Scientist: The target is a TIGR02444 family protein from Gammaproteobacteria, possibly a single domain of it, and the binder is a nanobody, numbered sequentially along its chain.

Target: MNLWEFSLSVYGKSGVPDACLTLQNSHGLDVNLVLFCLWLATDSRCLAGAEVEEAIALSNAWRQKMISPLRALRTEMKEWPSEESVSAFSRRTDFEELRNKVKAVELEAERWQQQMLTSLVGRSQTSEDNNLRGFSASLDLIAAQSKSCERAWNESIVFIADAHSDDFGKKVRSVLSPFQSNR

Starting design: QVQLVESGGGSVQPGESLRLSCQASGRIDKFDIMAWYRQAPGKQRELVARITLGGIPDYGDSAWGRFTISRDNTRNTVYLQMTSLNVEDTAVYYCNGIKIETLSEFSATDYWGRGTQVTVSS

The predicted pose of the binder on its target:
Amino acid sequence: MNLWEFSLSVYGKSGVPDACLTLQNSHGLDVNLVLFCLWLATDSRCLAGAEVEEAIALSNAWRQKMISPLRALRTEMKEWPSEESVSAFSRRTDFEELRNKVKAVELEAERWQQQMLTSLVGRSQTSEDNNLRGFSASLDLIAAQSKSCERAWNESIVFIADAHSDDFGKKVRSVLSPFQSNR
Amino acid sequence: QVQLVESGGGSVQPGESLRLSCQASGRIDKFDIMAWYRQAPGKQRELVARITLGGIPDYGDSAWGRFTISRDNTRNTVYLQMTSLNVEDTAVYYCNGIKIETLSEFSATDYWGRGTQVTVSS
């Protein structure tokens, strides 16, 4: 299962979109980076800290240059043109088809971010991570701007892990537990 | 306009097999996720099985070990092979397709078929 198929498999389950929105909107996390760390953890693998920092830097640059401008364009196209000016563009359905093409390009740019992350793994030496401590350390690097050392977003991450499997969810909960992670 | 049309429903005896299919029509790219749901009389709609565009299946508790979901992306069609049917499988079976629109807003469009009846009786 590649990173994109992993993302689809959890996203299609009830409550996962809301957990992703919470991570993004309430905690400022890049959900693609969170899914990337979860995906490696499903295979008991992790990256070294320097390579996680490279993943963050590649992701931030790509999002700033490609994804954010596309999202801004798509958002603007929702508000304009007005209903009265739609006749000037032939039909509103034709304009919405154009907007749908922009949405498709934006989504493809999200896939490219995941491909860049997968390529980084392919040119890196991964470490075994049977106890998920590497996953937890990677998550700390991603959430460096988080307001809380207690990882207020832990429950959303556990929710996504549970959507993959009950066994994986239990492992992630164990490593993210306040009693465990205080060490 | 996108339509999902189920077929293959009908009446069978306990222990028999049935294959449902659902074909999408209209102007749409492939669905990111296709699924089968069912609703028995007086019960809530429940997931039977789902499958990603890459062919990764996931099964609800009631379907585990007896049902197989598959999809043909060239025909925009999803199938449900049901074996060892029992009376408790009697329900209307609904096809579902999900198209992810954005990840930034985690928005998607759900498409639903009208359903096909499956009846298992002696």
């Amino acid at each position: 299962m590649n990173l994109w198929e992993f993302s689809l498999s959890v996203y299609g389950k009830s409550g996962v979109p809301d957990a992703c929105l919470t991570l993004q909107n309430s905690h400022g996390l890049d959900v693609n980076l969170v899914l990337f760390c979860l995906w490696l953890a499903t295979d008991s693998r992790c990256l070294a800290g320097a390579e996680v920092e490279e993943a963050i830097a590649l992701s931030n640059a790509w999002r700033q240059k490609m994804i954010s401008p596309l999202r801004a364009l798509r958002t603007e196209m929702k508000e304009w043109p007005s209903e009265e000016s739609v006749s000037a563009f032939s039909r509103r359905t034709d304009f919405e088809e154009l907007r749908n093409k922009v949405k498709a390009v934006e989504l493809e740019a999200e896939r490219w971010q995941q491909q860049m992350l997968t390529s980084l793994v392919g040119r890196s030496q991964t470490s075994e991570d049977n106890n998920l401590r590497g996953f937890s350390a990677s998550l700390d690097l991603i959430a460096a701007q988080s307001k809380s050392c207690e990882r207020a977003w832990n429950e959303s991450i556990v929710f996504i892990a549970d959507a993959h499997s009950d066994d994986f969810g239990k492992k992630v909960r164990s490593v993210l537990s306040p009693f465990q992670s205080n060490r | 306009q996108v339509q999902l049309v189920e077929s293959g429903g009908g009446s069978v005896q306990p222990g028999e097999s049935l294959r449902l299919s659902c074909q999408a029509s209209g102007r749409i790219d492939k669905f990111d996720i296709m699924a089968w749901y069912r609703q028995a009389p007086g019960k809530q709609r429940e997931l039977v099985a789902r499958i990603t565009l890459g062919g990764i299946p996931d099964y609800g508790d009631s379907a585990w070990g007896r049902f197989t979901i598959s999809r043909d992306n060239t025909r925009n069609t999803v199938y449900l092979q049901m074996t060892s049917l029992n009376v408790e499988d009697t329900a209307v079976y609904y096809c579902n397709g999900i198209k992810i629109e954005t990840l930034s807003e985690f928005s998607a469009t759900d498409y639903w078929g009208r359903g096909t009846q499956v009846t298992v009786s002696s």

How does the nanobody sit?

Colleague: Every structure here, and every rise, fall or tie in affinity, is a computed estimate rather than a measurement. The binder's CDR2 lies against target E5, L8 and K13. CDR3 reaches across several helices, placing binder L103 against target W4, L107 and E110, and binder F106 against a largely nonpolar patch that includes Y11, P17 and C20. Binder D58, E101 and E105 form salt bridges with target K13, K103 and R74, respectively.

Scientist: What does L103Y do in CDR3?

Colleague: Predicted affinity is lower, so the starting design stays. The leucine packs against target W4, L107 and E110, and tyrosine may be too bulky or polar for that space. The variant has no reliable pose to check this against.

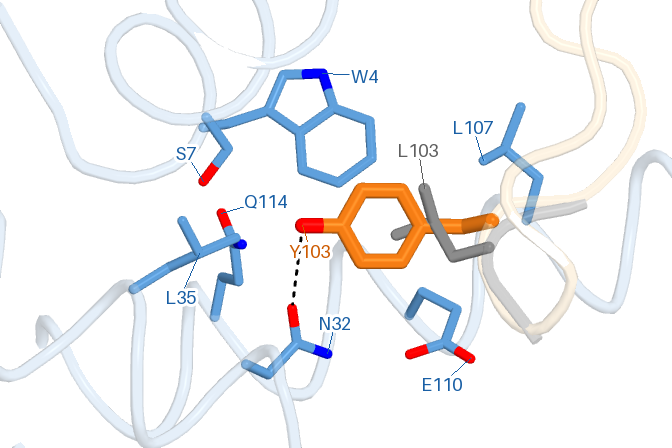
Binder L103Y near target W4, L35, L107 and E110, with the old side chain gray, the new one orange and target residues blue. Here and below, any dashes link polar atoms that lie close in one sampled model; some don't hold up in repeat predictions, and the text doesn't count them.

Scientist: And A108S, further along that loop?

Colleague: It is a predicted gain and becomes the best design so far. Serine adds a hydroxyl, but both residues only graze target Y11, so the contacts don't explain the improvement.

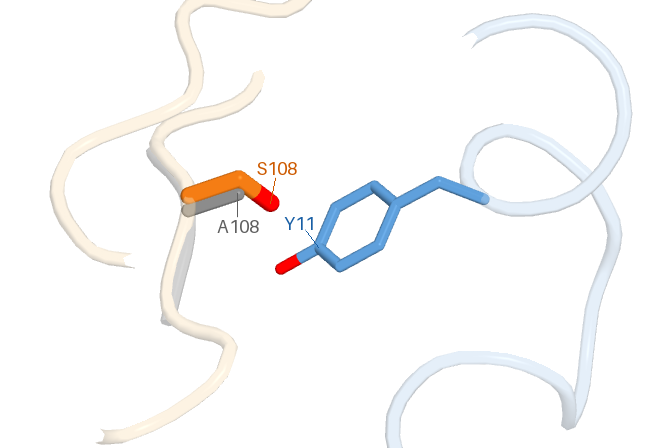
Binder A108S beside target Y11.

Scientist: What about I56T in CDR2 together with E105Q in CDR3?

Colleague: Predicted affinity increases greatly, and both edits carry forward alongside A108S. Binder position 56 trades packing on target M1 for a hydrogen bond to E5. Position 105 gives up its salt bridge with target R74, instead hydrogen bonding to Q24 and lying against R71. Nearby, binder I33 and R50 gain contacts with target Y11. The new hydrogen bonds may suit these polar surroundings, but neither edit can be credited alone.

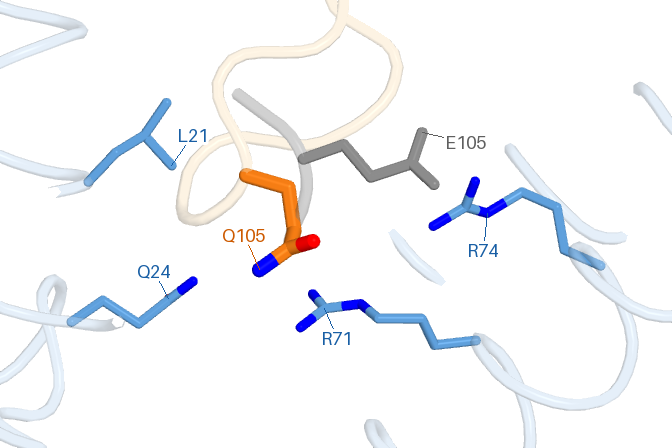
Binder E105Q with target L21, Q24, R71 and R74.

Scientist: How does L53S fare in CDR2?

Colleague: It scores below the best design so far. Either side chain only brushes target E5 and L8, but binder I33 and R50 lose their contacts with target Y11. The leucine may help position the loop.

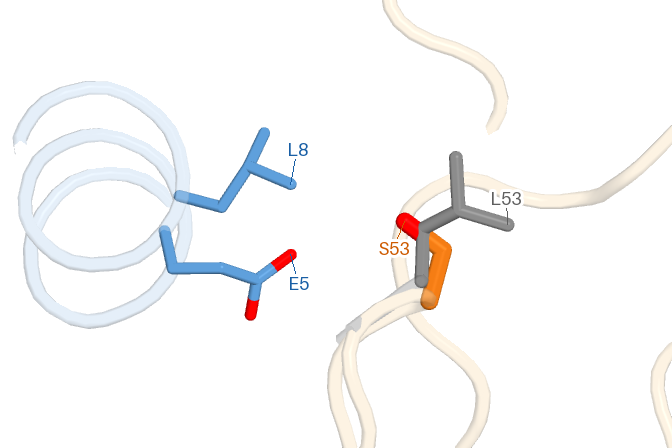
Binder L53S near target E5 and L8.

Scientist: Suppose CDR3 takes both F106I and S108D?

Colleague: Predicted binding is much weaker. Beforehand, binder F106 rests on target Y11, V16, P17 and C20, and binder S108 lies against Y11. The variant has no dependable pose. A branched isoleucine might fit badly, or aspartate's charge might be unwelcome, and the pair can't separate these possibilities.

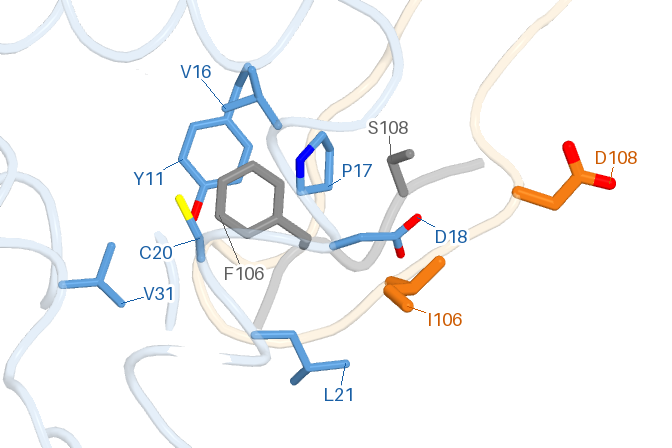
Binder F106I and S108D around target Y11, V16, P17 and C20.

Scientist: What happens with F106R?

Colleague: That is a large predicted loss. Arginine forms a salt bridge with target D18 and touches P17 and L21, but leaves Y11, V16 and C20. The ion pair apparently can't make up for uncovering that nonpolar patch.

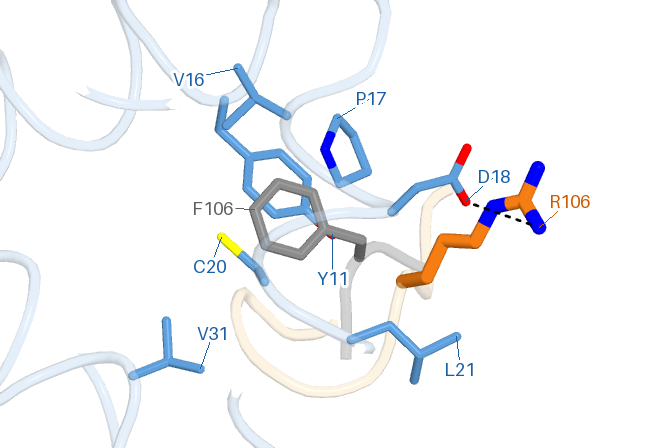
Binder F106R among target Y11, P17, D18, C20 and L21.

Scientist: Back in CDR2, what does D58G do?

Colleague: Predicted affinity decreases sharply. Aspartate pairs with target K13, whereas glycine makes no lasting contact. Binder R50 and S107 also lose hydrogen bonds to target Y11, so the salt bridge may steady more than its own corner.

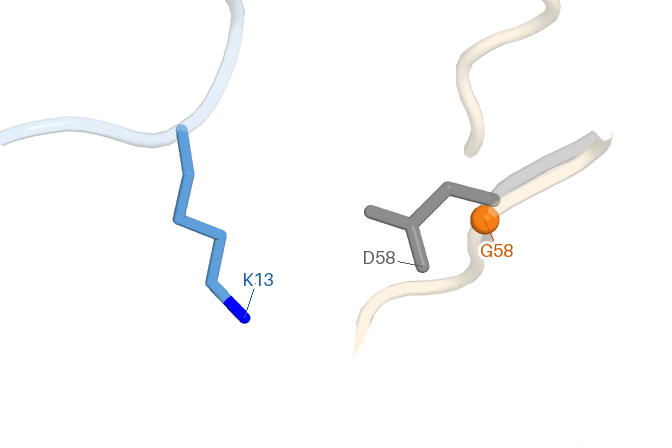
Binder D58G beside target K13.

Scientist: And Q105S in CDR3?

Colleague: The variant scores far below the best design so far. Glutamine hydrogen bonds to target Q24 and lies along R71, while serine only skims R74. Both are polar and neutral, so the likely difference is reach.

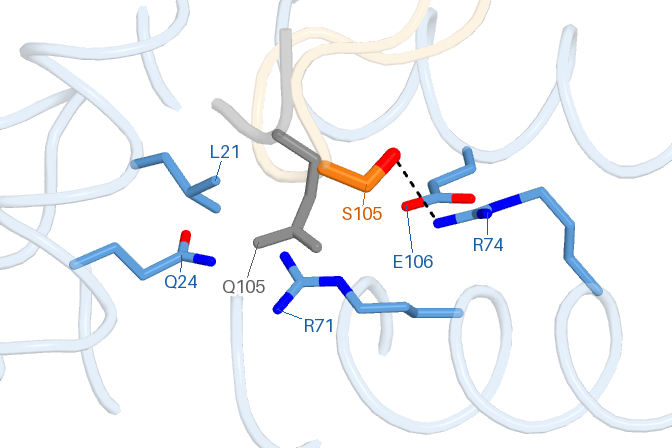
Binder Q105S with target Q24, R71 and R74.

Scientist: How about E101M, earlier in CDR3?

Colleague: Predicted binding is weaker. Methionine still lies against target K103 and adds contact with N100, but it cannot keep glutamate's salt bridge. The charge seems worth more than the added packing.

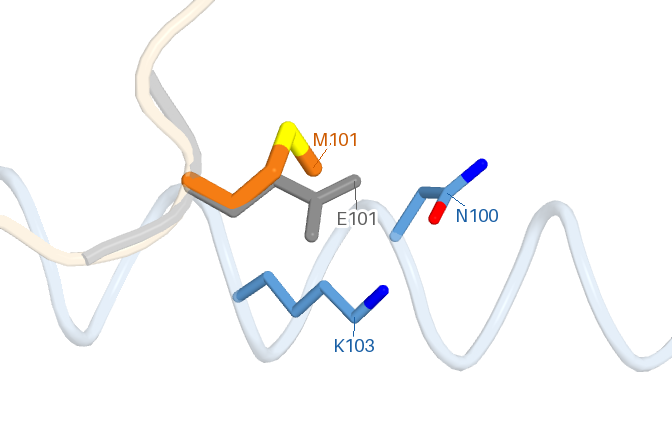
Binder E101M beside target N100 and K103.

Scientist: What comes of G55A in CDR2?

Colleague: Predicted affinity is lower. Both residues hardly reach target E5, yet neighboring binder T56 loses its hydrogen bond to it. Glycine may allow a backbone shape that alanine strains.

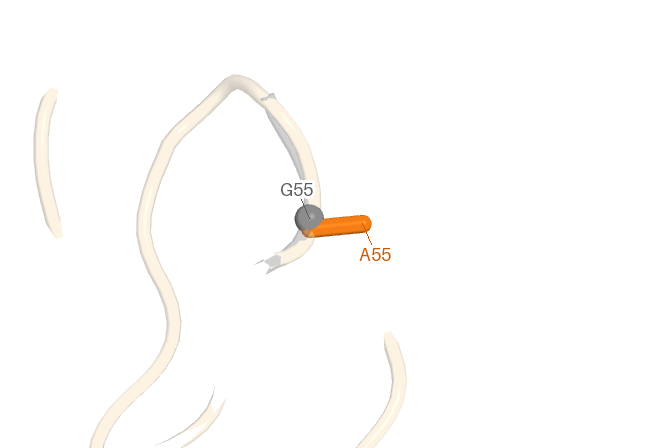
Binder G55A, with no target residue close enough to be drawn.

Scientist: What if the edit is D58F?

Colleague: There is a large predicted loss. The ring abandons target K13 and only grazes A163, and binder T56 loses its bond to target E5. With both glycine and phenylalanine faring so poorly, the missing negative charge is the likely common cause.

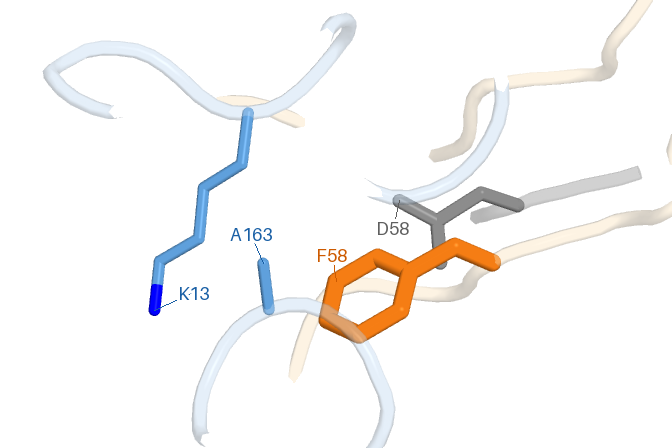
Binder D58F with target K13 and A163.

Scientist: And S107D in CDR3?

Colleague: Predicted affinity decreases. The serine's backbone hydrogen bonds to target Y11, whereas aspartate gives that up for a salt bridge with R74. Holding the loop against Y11 may matter more than the new ion pair.

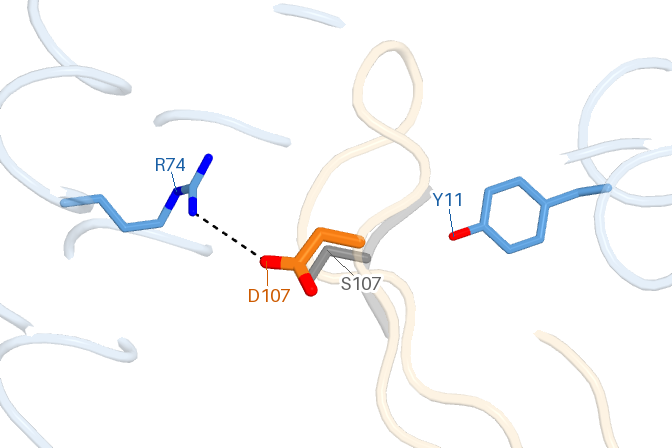
Binder S107D with target Y11 and R74.

Scientist: Where does G54S in CDR2 land?

Colleague: It scores below the best design so far. Glycine bonds to target E5 through its backbone. Serine also hydrogen bonds to E5 and packs against it, but binder T56 loses its own bond there, suggesting that the side chain disturbs a closely fitted turn.

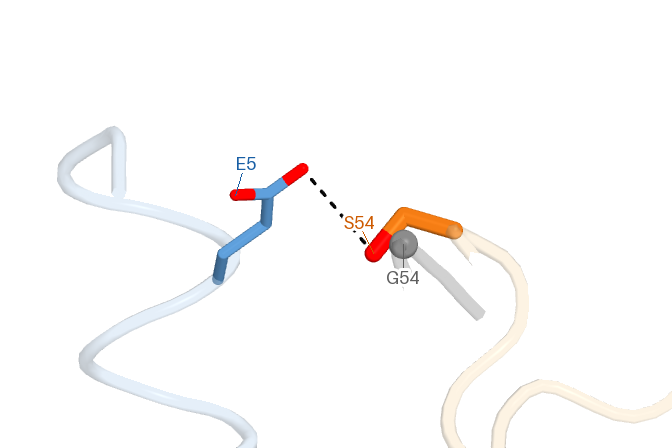
Binder G54S beside target E5.

Scientist: And G54S combined with T102W in CDR3?

Colleague: Predicted binding is far weaker, and no trustworthy pose emerges. Binder T102 only lightly touches target Y11, R74, E106, L107 and E110. Since G54S alone costs less, tryptophan probably adds to the damage, perhaps by crowding those residues.

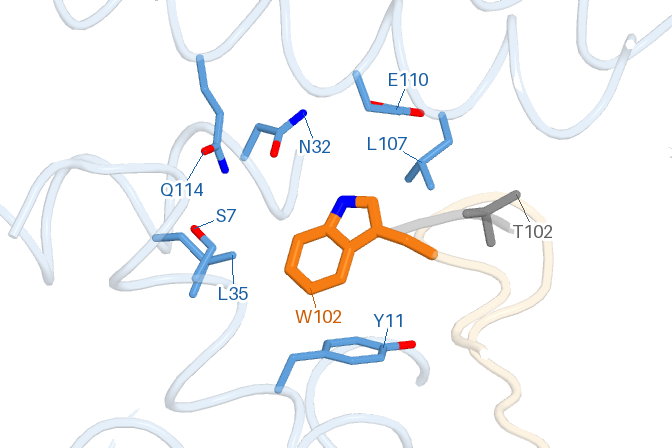
Binder T102W among target Y11, L35, L107 and E110.

Scientist: What does E101Y do?

Colleague: It is a predicted loss. Tyrosine keeps the packing on target K103 but drops the salt bridge, as methionine does, which again points to a preference for an acid.

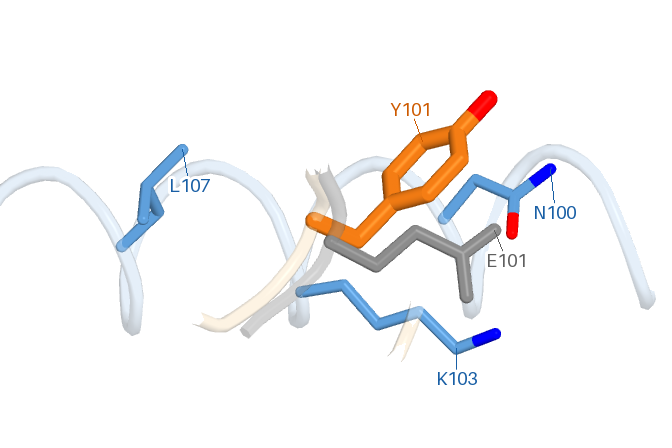
Binder E101Y near target N100, K103 and L107.

Scientist: How does I98L fare, near the start of CDR3?

Colleague: Predicted affinity is lower. Isoleucine has no persistent target contact, and leucine reaches target Y11. However, binder I33 and R50 lose their hold on that tyrosine, so the new contact may come at their expense.

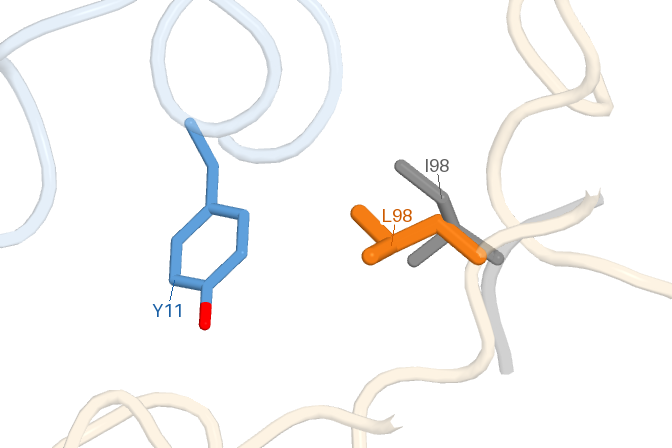
Binder I98L beside target Y11.

Scientist: What about S104H with F106K, both in CDR3?

Colleague: Predicted affinity decreases steeply. Binder S104 hydrogen bonds to target R71 and E110, while histidine bonds to Q24 and E110 and packs against V31 and R71. Lysine leaves the phenylalanine's nonpolar patch and only brushes target D18. That resembles F106R and makes lysine a suspect, though histidine's share is unknown.

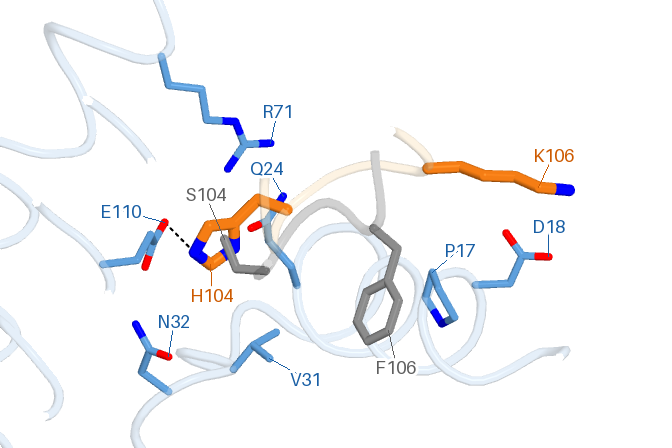
Binder S104H and F106K with target P17, D18, Q24, R71 and E110.

Scientist: And F106M?

Colleague: Predicted binding is stronger, and the edit is kept. Methionine stays on target Y11, P17 and C20, though it loses V16. Binder L103 gains packing on target L35, and binder Q105 gains a hydrogen bond to R74. A flexible, nonpolar chain may cover the patch while letting the rest of the loop settle.

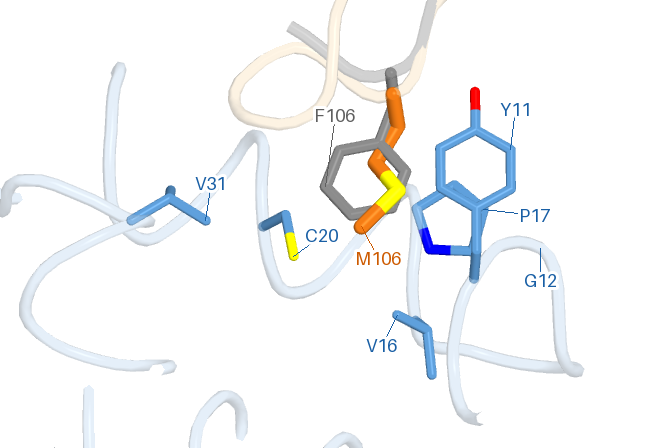
Binder F106M against target Y11, V16, P17 and C20.

Scientist: Which design comes out best overall?

Colleague: The one carrying I56T, E105Q, F106M and A108S. Its predicted affinity is far higher than the starting design's, and its interface is modelled with confidence.

Final design: QVQLVESGGGSVQPGESLRLSCQASGRIDKFDIMAWYRQAPGKQRELVARITLGGTPDYGDSAWGRFTISRDNTRNTVYLQMTSLNVEDTAVYYCNGIKIETLSQMSSTDYWGRGTQVTVSS

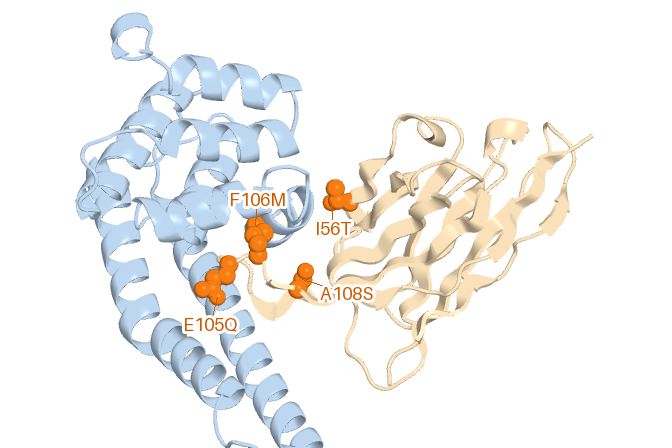
The whole final complex, with the target pale blue, the binder pale orange and side chains that differ from the start as orange spheres.

Scientist: So what does this target want from a binder?

Colleague: The predictions favor surrounding target Y11. Binder I33, I100, L103, M106 and S108 pack against it, while R50, S107 and S108 hydrogen bond to it. At binder 106 they favor a nonpolar side chain covering target P17 and C20, with methionine ahead of phenylalanine, and at 103 a leucine against target W4 and L35.

Around that core, they favor acids at binder 58 and 101, facing target K13 and K103. Neutral polar residues do well elsewhere: binder S104 bonds to target R71 and E110, and Q105 has the length to reach R71 and R74. In CDR2, they favor keeping L53 and the glycines at 54 and 55, with T52, G54 and T56 bonding to target E5.

They disfavor positive charge at binder 106, aspartate at 107, tyrosine at 103 and probably tryptophan at 102. Here, a new salt bridge or packing contact tends to be a poor trade when it displaces existing contacts with target Y11 or E5.